Computed Substitutions in a Nanobody Against a Streptomyces Phosphopantetheine-Binding Protein

The target is a phosphopantetheine-binding protein from Streptomyces, possibly shown here as a single domain of the full protein.

Target sequence: MTSSMELITNALTETFGHEVEGIAPDRTLQDLELDSLASVEMALMLQEQTGIPLDDLTPETTIGELADRIDAARAGGAVVASVDRSA

Starting nanobody, numbered sequentially along the chain: QVQLQESGGGLVQAGDSLRLSCAASGRTGGIDAMGWFRQAPGKEREFVAGIYWSGGTTHYADFVKGRFTISRDNVKNTVYLQMNSLKPEDTAVYYCAAVEEIPRDGKPHWKFYWGQGTQVTVSS

Modelled complex:
Amino acid sequence: MTSSMELITNALTETFGHEVEGIAPDRTLQDLELDSLASVEMALMLQEQTGIPLDDLTPETTIGELADRIDAARAGGAVVASVDRSA
Amino acid sequence: QVQLQESGGGLVQAGDSLRLSCAASGRTGGIDAMGWFRQAPGKEREFVAGIYWSGGTTHYADFVKGRFTISRDNVKNTVYLQMNSLKPEDTAVYYCAAVEEIPRDGKPHWKFYWGQGTQVTVSS
């Protein structure tokens, strides 16, 4: 069972080249140098993995906040593998 | 709200070219960037190319390898994807995306918009 923090950490290291040591819940998208296009790419990647749509982001959104959003939606039973391409 | 309309998809043979268009309408004054994603059958949607509205800086996925070019027409609020040297592996639904930057509570917020997609099929 992969935690939301672990999913986000993997996306940041694999796609955006960040070091694991630089990723923590209090880091913002701005701290990680994610601009608007990079943030869309990350949000889509996480949506494909979790089924949870992530939009309405800001440069000040933290990694912990993203994890909390995913966790809250997963607790409500919203994770679906095919959430999927209907957008 | 921003509405996006893709066009230009179709069936072509390997080696052919296609040009996709995506027209933005509605509240377009806040568009910060536009781009293209694609989804092949049985695969996750992946980034293809993007262009920032200010300055026109472009960004491409590694698999593009110079075969695709993104451009824009600021007067028509339209972005284009010129796809050259098409391969069967490029077969996918191509989705236009836009990022709106909205000032809210004195801070920028990024809102994402998606088109309905246009099918590109490349036969060998």

Both the structures and the outcomes described below were computed; none was measured in an experiment.

1. The first variant carried P103I/P108L, two substitutions in CDR3 of the starting design. P108 rested against the target's P59, whereas P103 had no steady contact with the target. The variant was a better predicted binder than the starting design and became the current lead. L108 still lay against P59, and I103 remained without a steady contact. Nearby, the binder's F112 gained a backbone-to-backbone hydrogen bond with the target's D55, while W110 lost one with D56. Leucine may cover P59 with a more flexible greasy side chain than proline, but the two substitutions were made together and their effects cannot be separated.

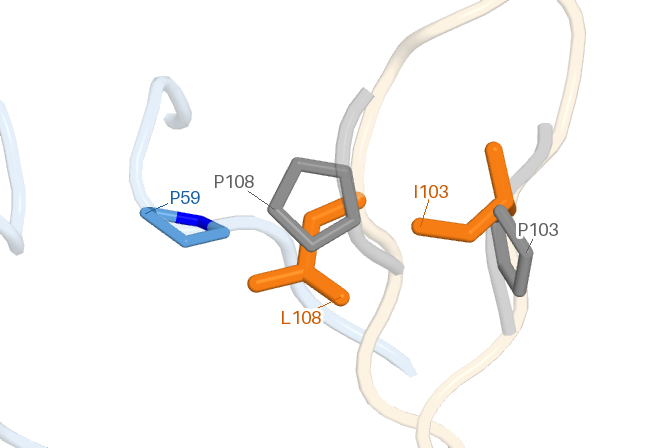
Close-up of P103I/P108L, with the old side chains in gray, the new ones in orange and the target's P59 in blue. Throughout, dashed lines are the polar contacts of just the one model drawn; the description keeps to bonds found in a majority of the models.

2. Y52L changed a CDR2 residue. In the current lead, Y52 made only marginal contact with the target's S36 and L37. The variant scored above the current lead and replaced it. L52 settled against the target's D35, and the binder's H109 gained a hydrogen bond to T58, although W110 no longer touched that threonine. A plausible reason is that the smaller, non-aromatic leucine fitted more closely at this spot than the bulky tyrosine.

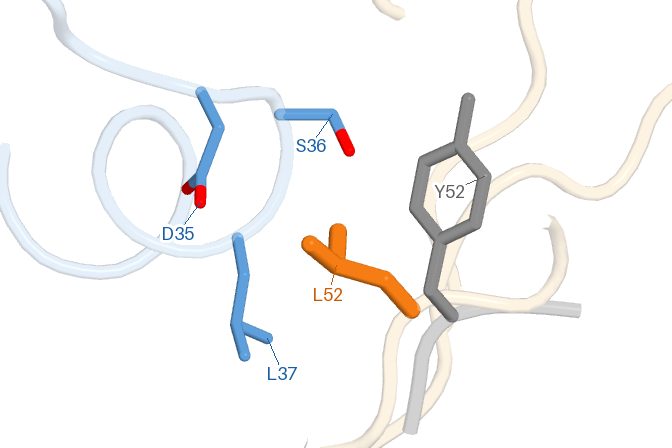
Close-up of Y52L, with the target's D35, S36 and L37 drawn.

3. L52P/L108V altered CDR2 and CDR3 together. In the current lead, L52 lay against the target's D35 and L108 against P59. The pair was computed to be highly unfavorable, and the current lead was kept. V108 still reached P59, but P52 was left with only a slight touch on D35. The binder's F112 also lost its contact with A43 and its backbone hydrogen bond with D55, and the H109 bond to T58 disappeared. Proline's rigid ring probably suits position 52 badly, though this double variant alone cannot assign the loss to either substitution.

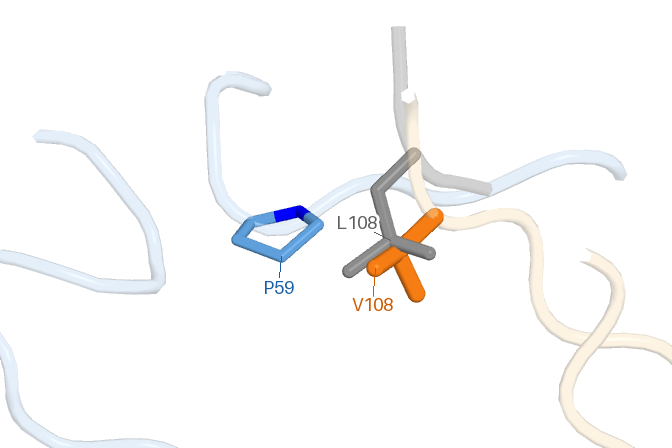
Close-up of L108V, with the target's P59 drawn.

4. W110I replaced the large aromatic residue of CDR3. W110 lay against the target's D35, S36, S39 and P59, and its backbone was hydrogen-bonded to that of L57. The variant was predicted to diminish binding greatly, so the current lead stood. Its modelled placement was too uncertain for contacts at I110 to be read. Isoleucine is much smaller than tryptophan and has no aromatic ring, so it probably could not cover the same surface.

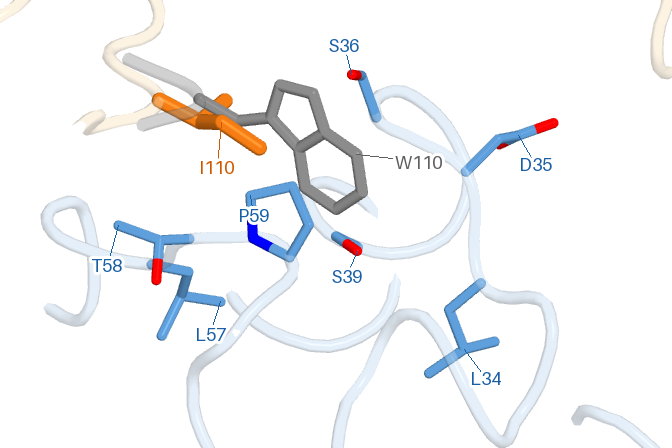
Close-up of W110I, with the target's L34, D35, S36, S39, L57, T58 and P59 drawn.

5. L52P was then made alone, again replacing the CDR2 leucine that rested on the target's D35. It scored far below the current lead, which was retained. P52 had no steady contact with the target, and the hydrogen bond from the binder's H109 to T58 was lost. V99 moved from V40 to L37, and F112 no longer touched S39. This variant isolates the proline: its short, rigid side chain probably cannot replace leucine here, and it was enough by itself for a large predicted loss.

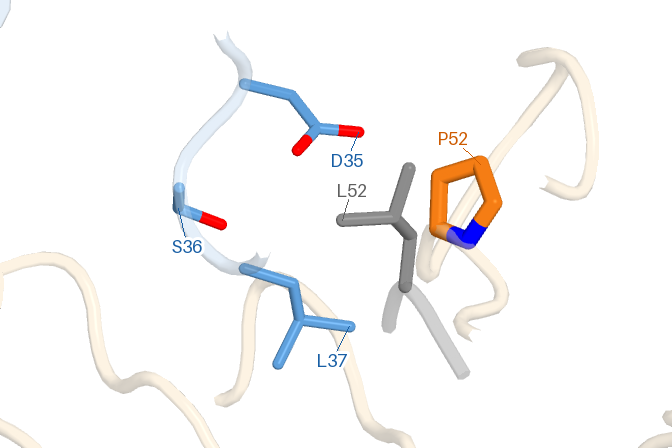
Close-up of L52P, with the target's D35, S36 and L37 drawn.

6. L52R placed a positive charge at the same CDR2 position, where L52 lay beside the target's acidic D35. The variant was a far poorer predicted binder and was not carried forward. R52 did form a salt bridge with D35 and kept its packing there, and the binder's R45 gained a contact with E48. Against these gains, H109 lost its hydrogen bond to T58. The contacts do not fully explain so large a drop; one possibility is that the salt bridge did not repay the cost of stripping water from the charged arginine.

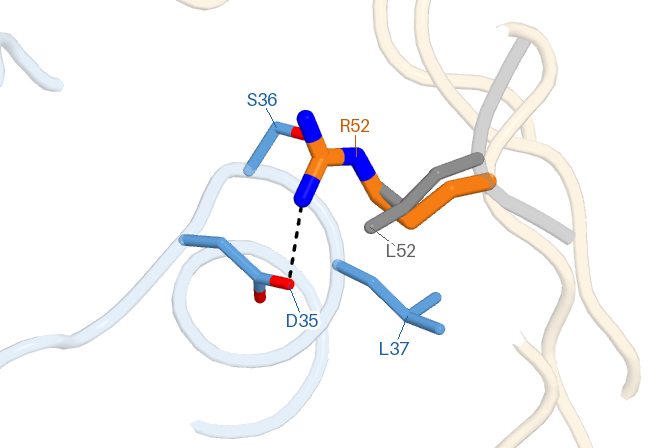
Close-up of L52R, with the target's D35, S36 and L37 drawn.

7. W110F kept an aromatic ring in CDR3 but made it smaller. W110 covered the target's D35, S36, S39 and P59 and shared a backbone hydrogen bond with L57. The substitution was computed to be strongly unfavorable, leaving the current lead in place. F110 kept the backbone bond and still met S36 and P59, but it no longer reached D35 or S39. The likeliest reason is size: aromatic character alone did not make up for the lost surface.

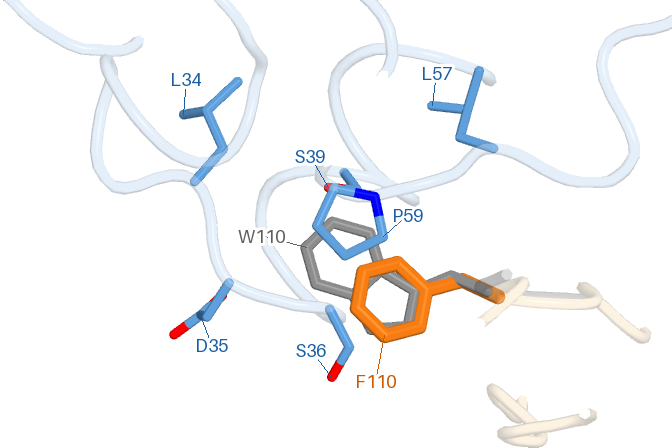
Close-up of W110F, with the target's L34, D35, S36, S39, L57 and P59 drawn.

8. W110V put a small branched side chain at this same CDR3 position, in place of the tryptophan that spanned the target's D35, S36, S39 and P59. It fell far below the current lead in predicted binding, and the lead did not change. The model gave no dependable placement for the variant, so its contacts cannot be described. Valine is smaller still than isoleucine or phenylalanine, and probably left much of this surface uncovered.

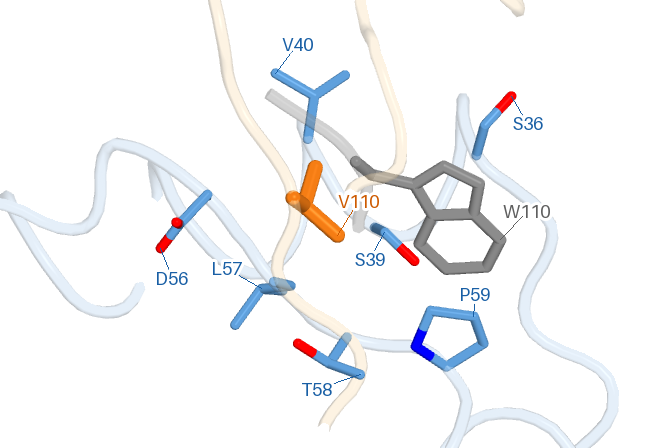
W110V laid onto the earlier design's pose, with the target's S36, S39, V40, D56, L57, T58 and P59 drawn.

9. V99T exchanged a nonpolar CDR3 side chain for a polar one of similar size. V99 lay against the target's S36 and V40. The variant was a poorer predicted binder, by a plain rather than a large margin, and was set aside. T99 kept both contacts and even added a hydrogen bond to S36, so the contact list does not account for the decline. Placing a polar group beside the greasy V40 may have cost more than the new bond returned.

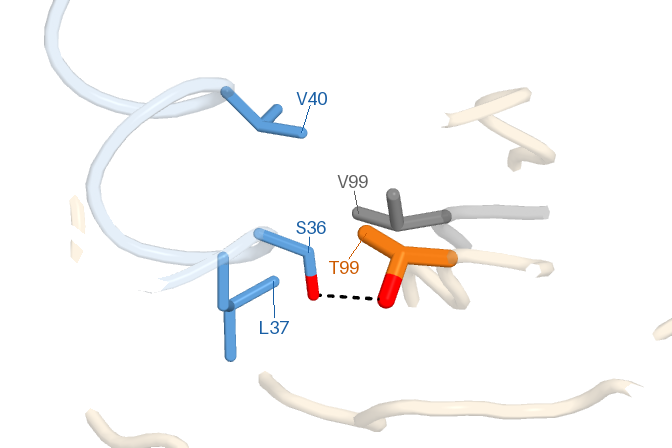
Close-up of V99T, with the target's S36, L37 and V40 drawn.

10. L52Q/F112I combined substitutions in CDR2 and CDR3. L52 rested on the target's D35. F112 touched S39, V40, A43, D55, D56 and L57, with a backbone hydrogen bond to D55. Together the changes were predicted to diminish binding severely, and the current lead remained. Q52 made only glancing contacts with D35, S36 and L37, and I112 kept V40 alone. The binder's H109 exchanged its hydrogen bond to T58 for one to D56. Losing the broad aromatic surface of F112 probably contributed, but the share due to each substitution is unknown.

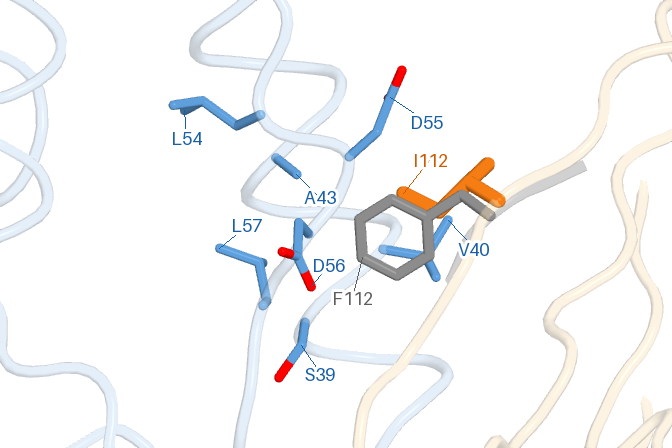
Close-up of F112I, with the target's S39, V40, A43, L54, D55, D56 and L57 drawn.

11. L52V was a conservative change in CDR2, shortening the side chain that lay against the target's D35. The variant scored below the current lead, though the loss was plain rather than large, and it was not adopted. V52 packed against L37 instead of D35. Valine stays nonpolar but is shorter than leucine, which probably explains why it did not keep the original contact.

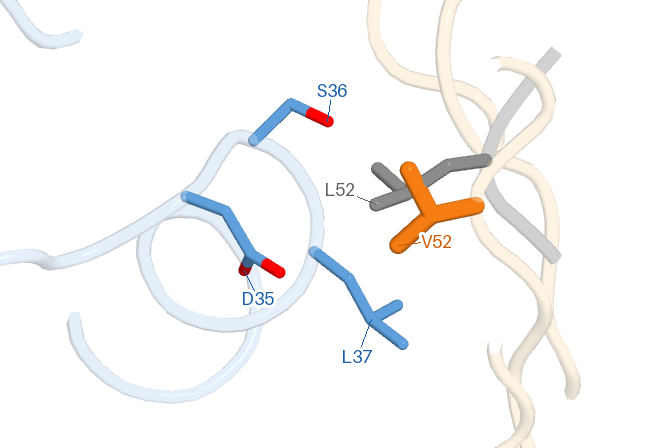
Close-up of L52V, with the target's D35, S36 and L37 drawn.

12. F112W enlarged a CDR3 aromatic residue that sat against the target's S39, V40, A43, D55, D56 and L57 and held a backbone hydrogen bond with D55. It was a far poorer predicted binder, so F112 was retained. W112 still touched most of these residues and added L54, but it lost S39 and the backbone bond. Elsewhere, the binder's H59 gained a hydrogen bond to D35 while H109 lost its bond to T58. The bulkier tryptophan was probably too large to fit without disturbing its surroundings.

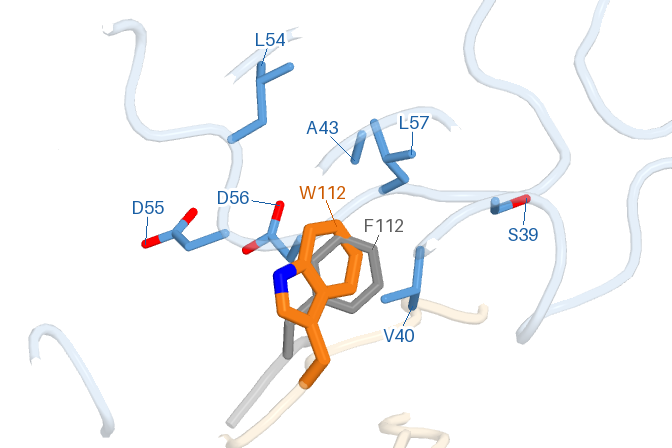
Close-up of F112W, with the target's S39, V40, A43, L54, D55, D56 and L57 drawn.

13. A33D introduced a negative charge in CDR1, where the small A33 lay against the target's L37. The substitution was computed to be highly unfavorable, and the current lead was unchanged. No reliable placement was obtained, so new contacts cannot be described. An acidic side chain is a poor partner for a greasy leucine, which offers a likely reason.

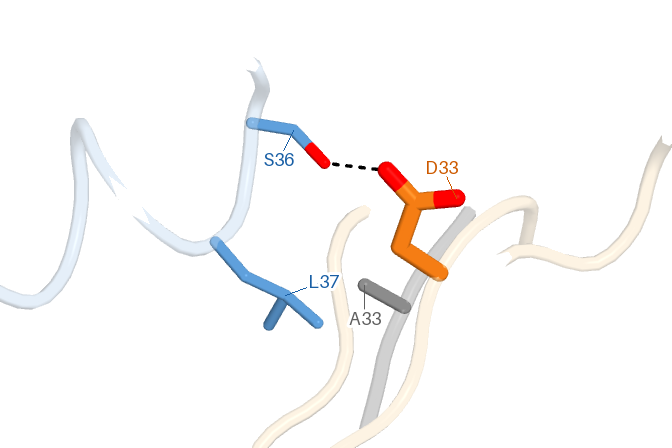
Close-up of A33D, with the target's S36 and L37 drawn.

14. I51Y changed a CDR2 residue at the edge of the contact area, where I51 only grazed the target's L37. The variant was predicted to boost binding and became the current lead. Y51 had the same slight touch on L37, and no other contact changed. The contacts therefore give no explanation for the gain.

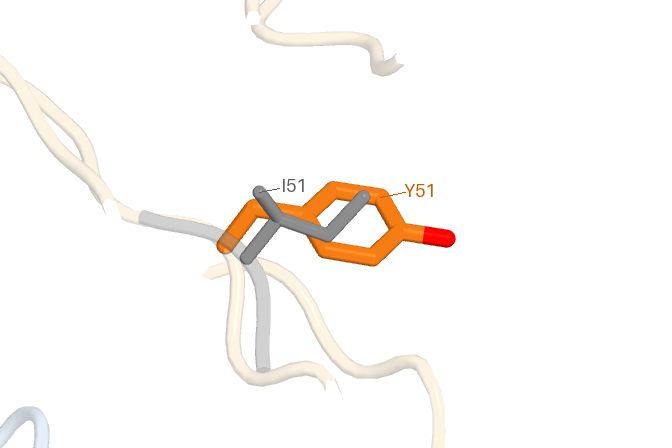
Close-up of I51Y, with no target residue close enough to be drawn.

15. L52H was tested in this new lead, replacing the CDR2 leucine that lay against the target's D35. It scored far below the current lead, which was kept. H52 formed a hydrogen bond to D35 and touched both D35 and L37, and the binder's K111 gained a salt bridge with D55. In exchange, D32 lost its packing on S36, H59 its contact with L37, and V99 its contact with V40. The new polar contacts probably did not compensate for these losses around the site.

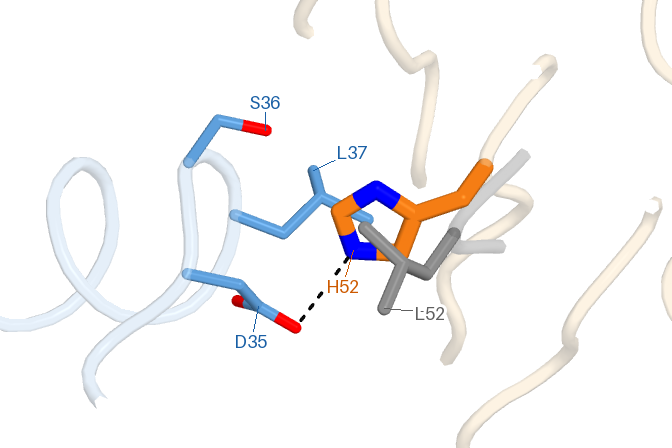
Close-up of L52H, with the target's D35, S36 and L37 drawn.

16. D32A removed the charged side chain of a CDR1 residue that both hydrogen-bonded to the target's S36 and lay against it. The variant was predicted to weaken binding greatly, and the current lead stayed. A32 made only faint contact with S36, and the binder's H109 lost its hydrogen bond to T58. Alanine cannot form the side-chain hydrogen bond available to aspartate, which is the likely reason.

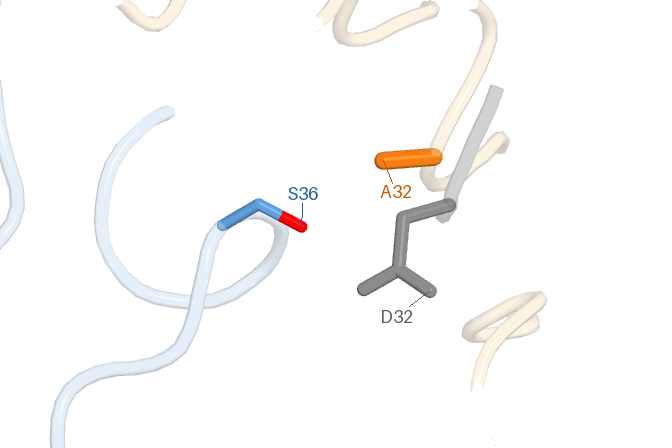
Close-up of D32A, with the target's S36 drawn.

The best design overall was the I51Y variant, which also carried P103I, P108L and Y52L. It was a far better predicted binder than the starting nanobody, although its modelled interface is only moderately certain.

Final nanobody: QVQLQESGGGLVQAGDSLRLSCAASGRTGGIDAMGWFRQAPGKEREFVAGYLWSGGTTHYADFVKGRFTISRDNVKNTVYLQMNSLKPEDTAVYYCAAVEEIIRDGKLHWKFYWGQGTQVTVSS

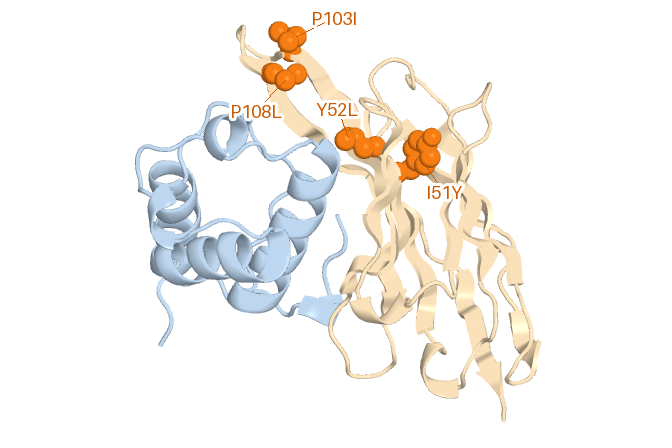
The whole final complex, with the target in pale blue, the binder in pale orange and the side chains that differ from the start as orange spheres.

What this target wants from a binder, as far as the predictions show, is a well-fitted nonpolar and aromatic surface with a few precise polar contacts. At position 110, they favor tryptophan, which spans D35, S36, S39, L57 and P59; phenylalanine, isoleucine and valine all fell far short. At 112, they favor phenylalanine against the patch from S39 to A43 and the loop from L54 to L57. Tryptophan was much poorer there, while isoleucine was tested only alongside L52Q.

Position 52 favors leucine. Valine was the milder loss, whereas proline, arginine and histidine were strongly disfavored, even though the last two made polar contacts with D35. An added salt bridge or hydrogen bond is therefore no guarantee of a gain. Glutamine was tested there only with F112I. Position 99 favors valine over threonine beside S36 and V40.

In CDR1, the predictions favor keeping aspartate at 32 to bond with S36 and avoiding a negative charge at 33, next to L37. Leucine at 108 suits P59, but its benefit was never separated from that of P103I, and valine there was tried only with L52P. Tyrosine at 51 is favored for reasons the contacts do not show. The framework residues F37, F47 and W114, which lie against the target's helices, and R104, which forms a salt bridge with D56, also belong to the modelled interface, but no substitution tested them.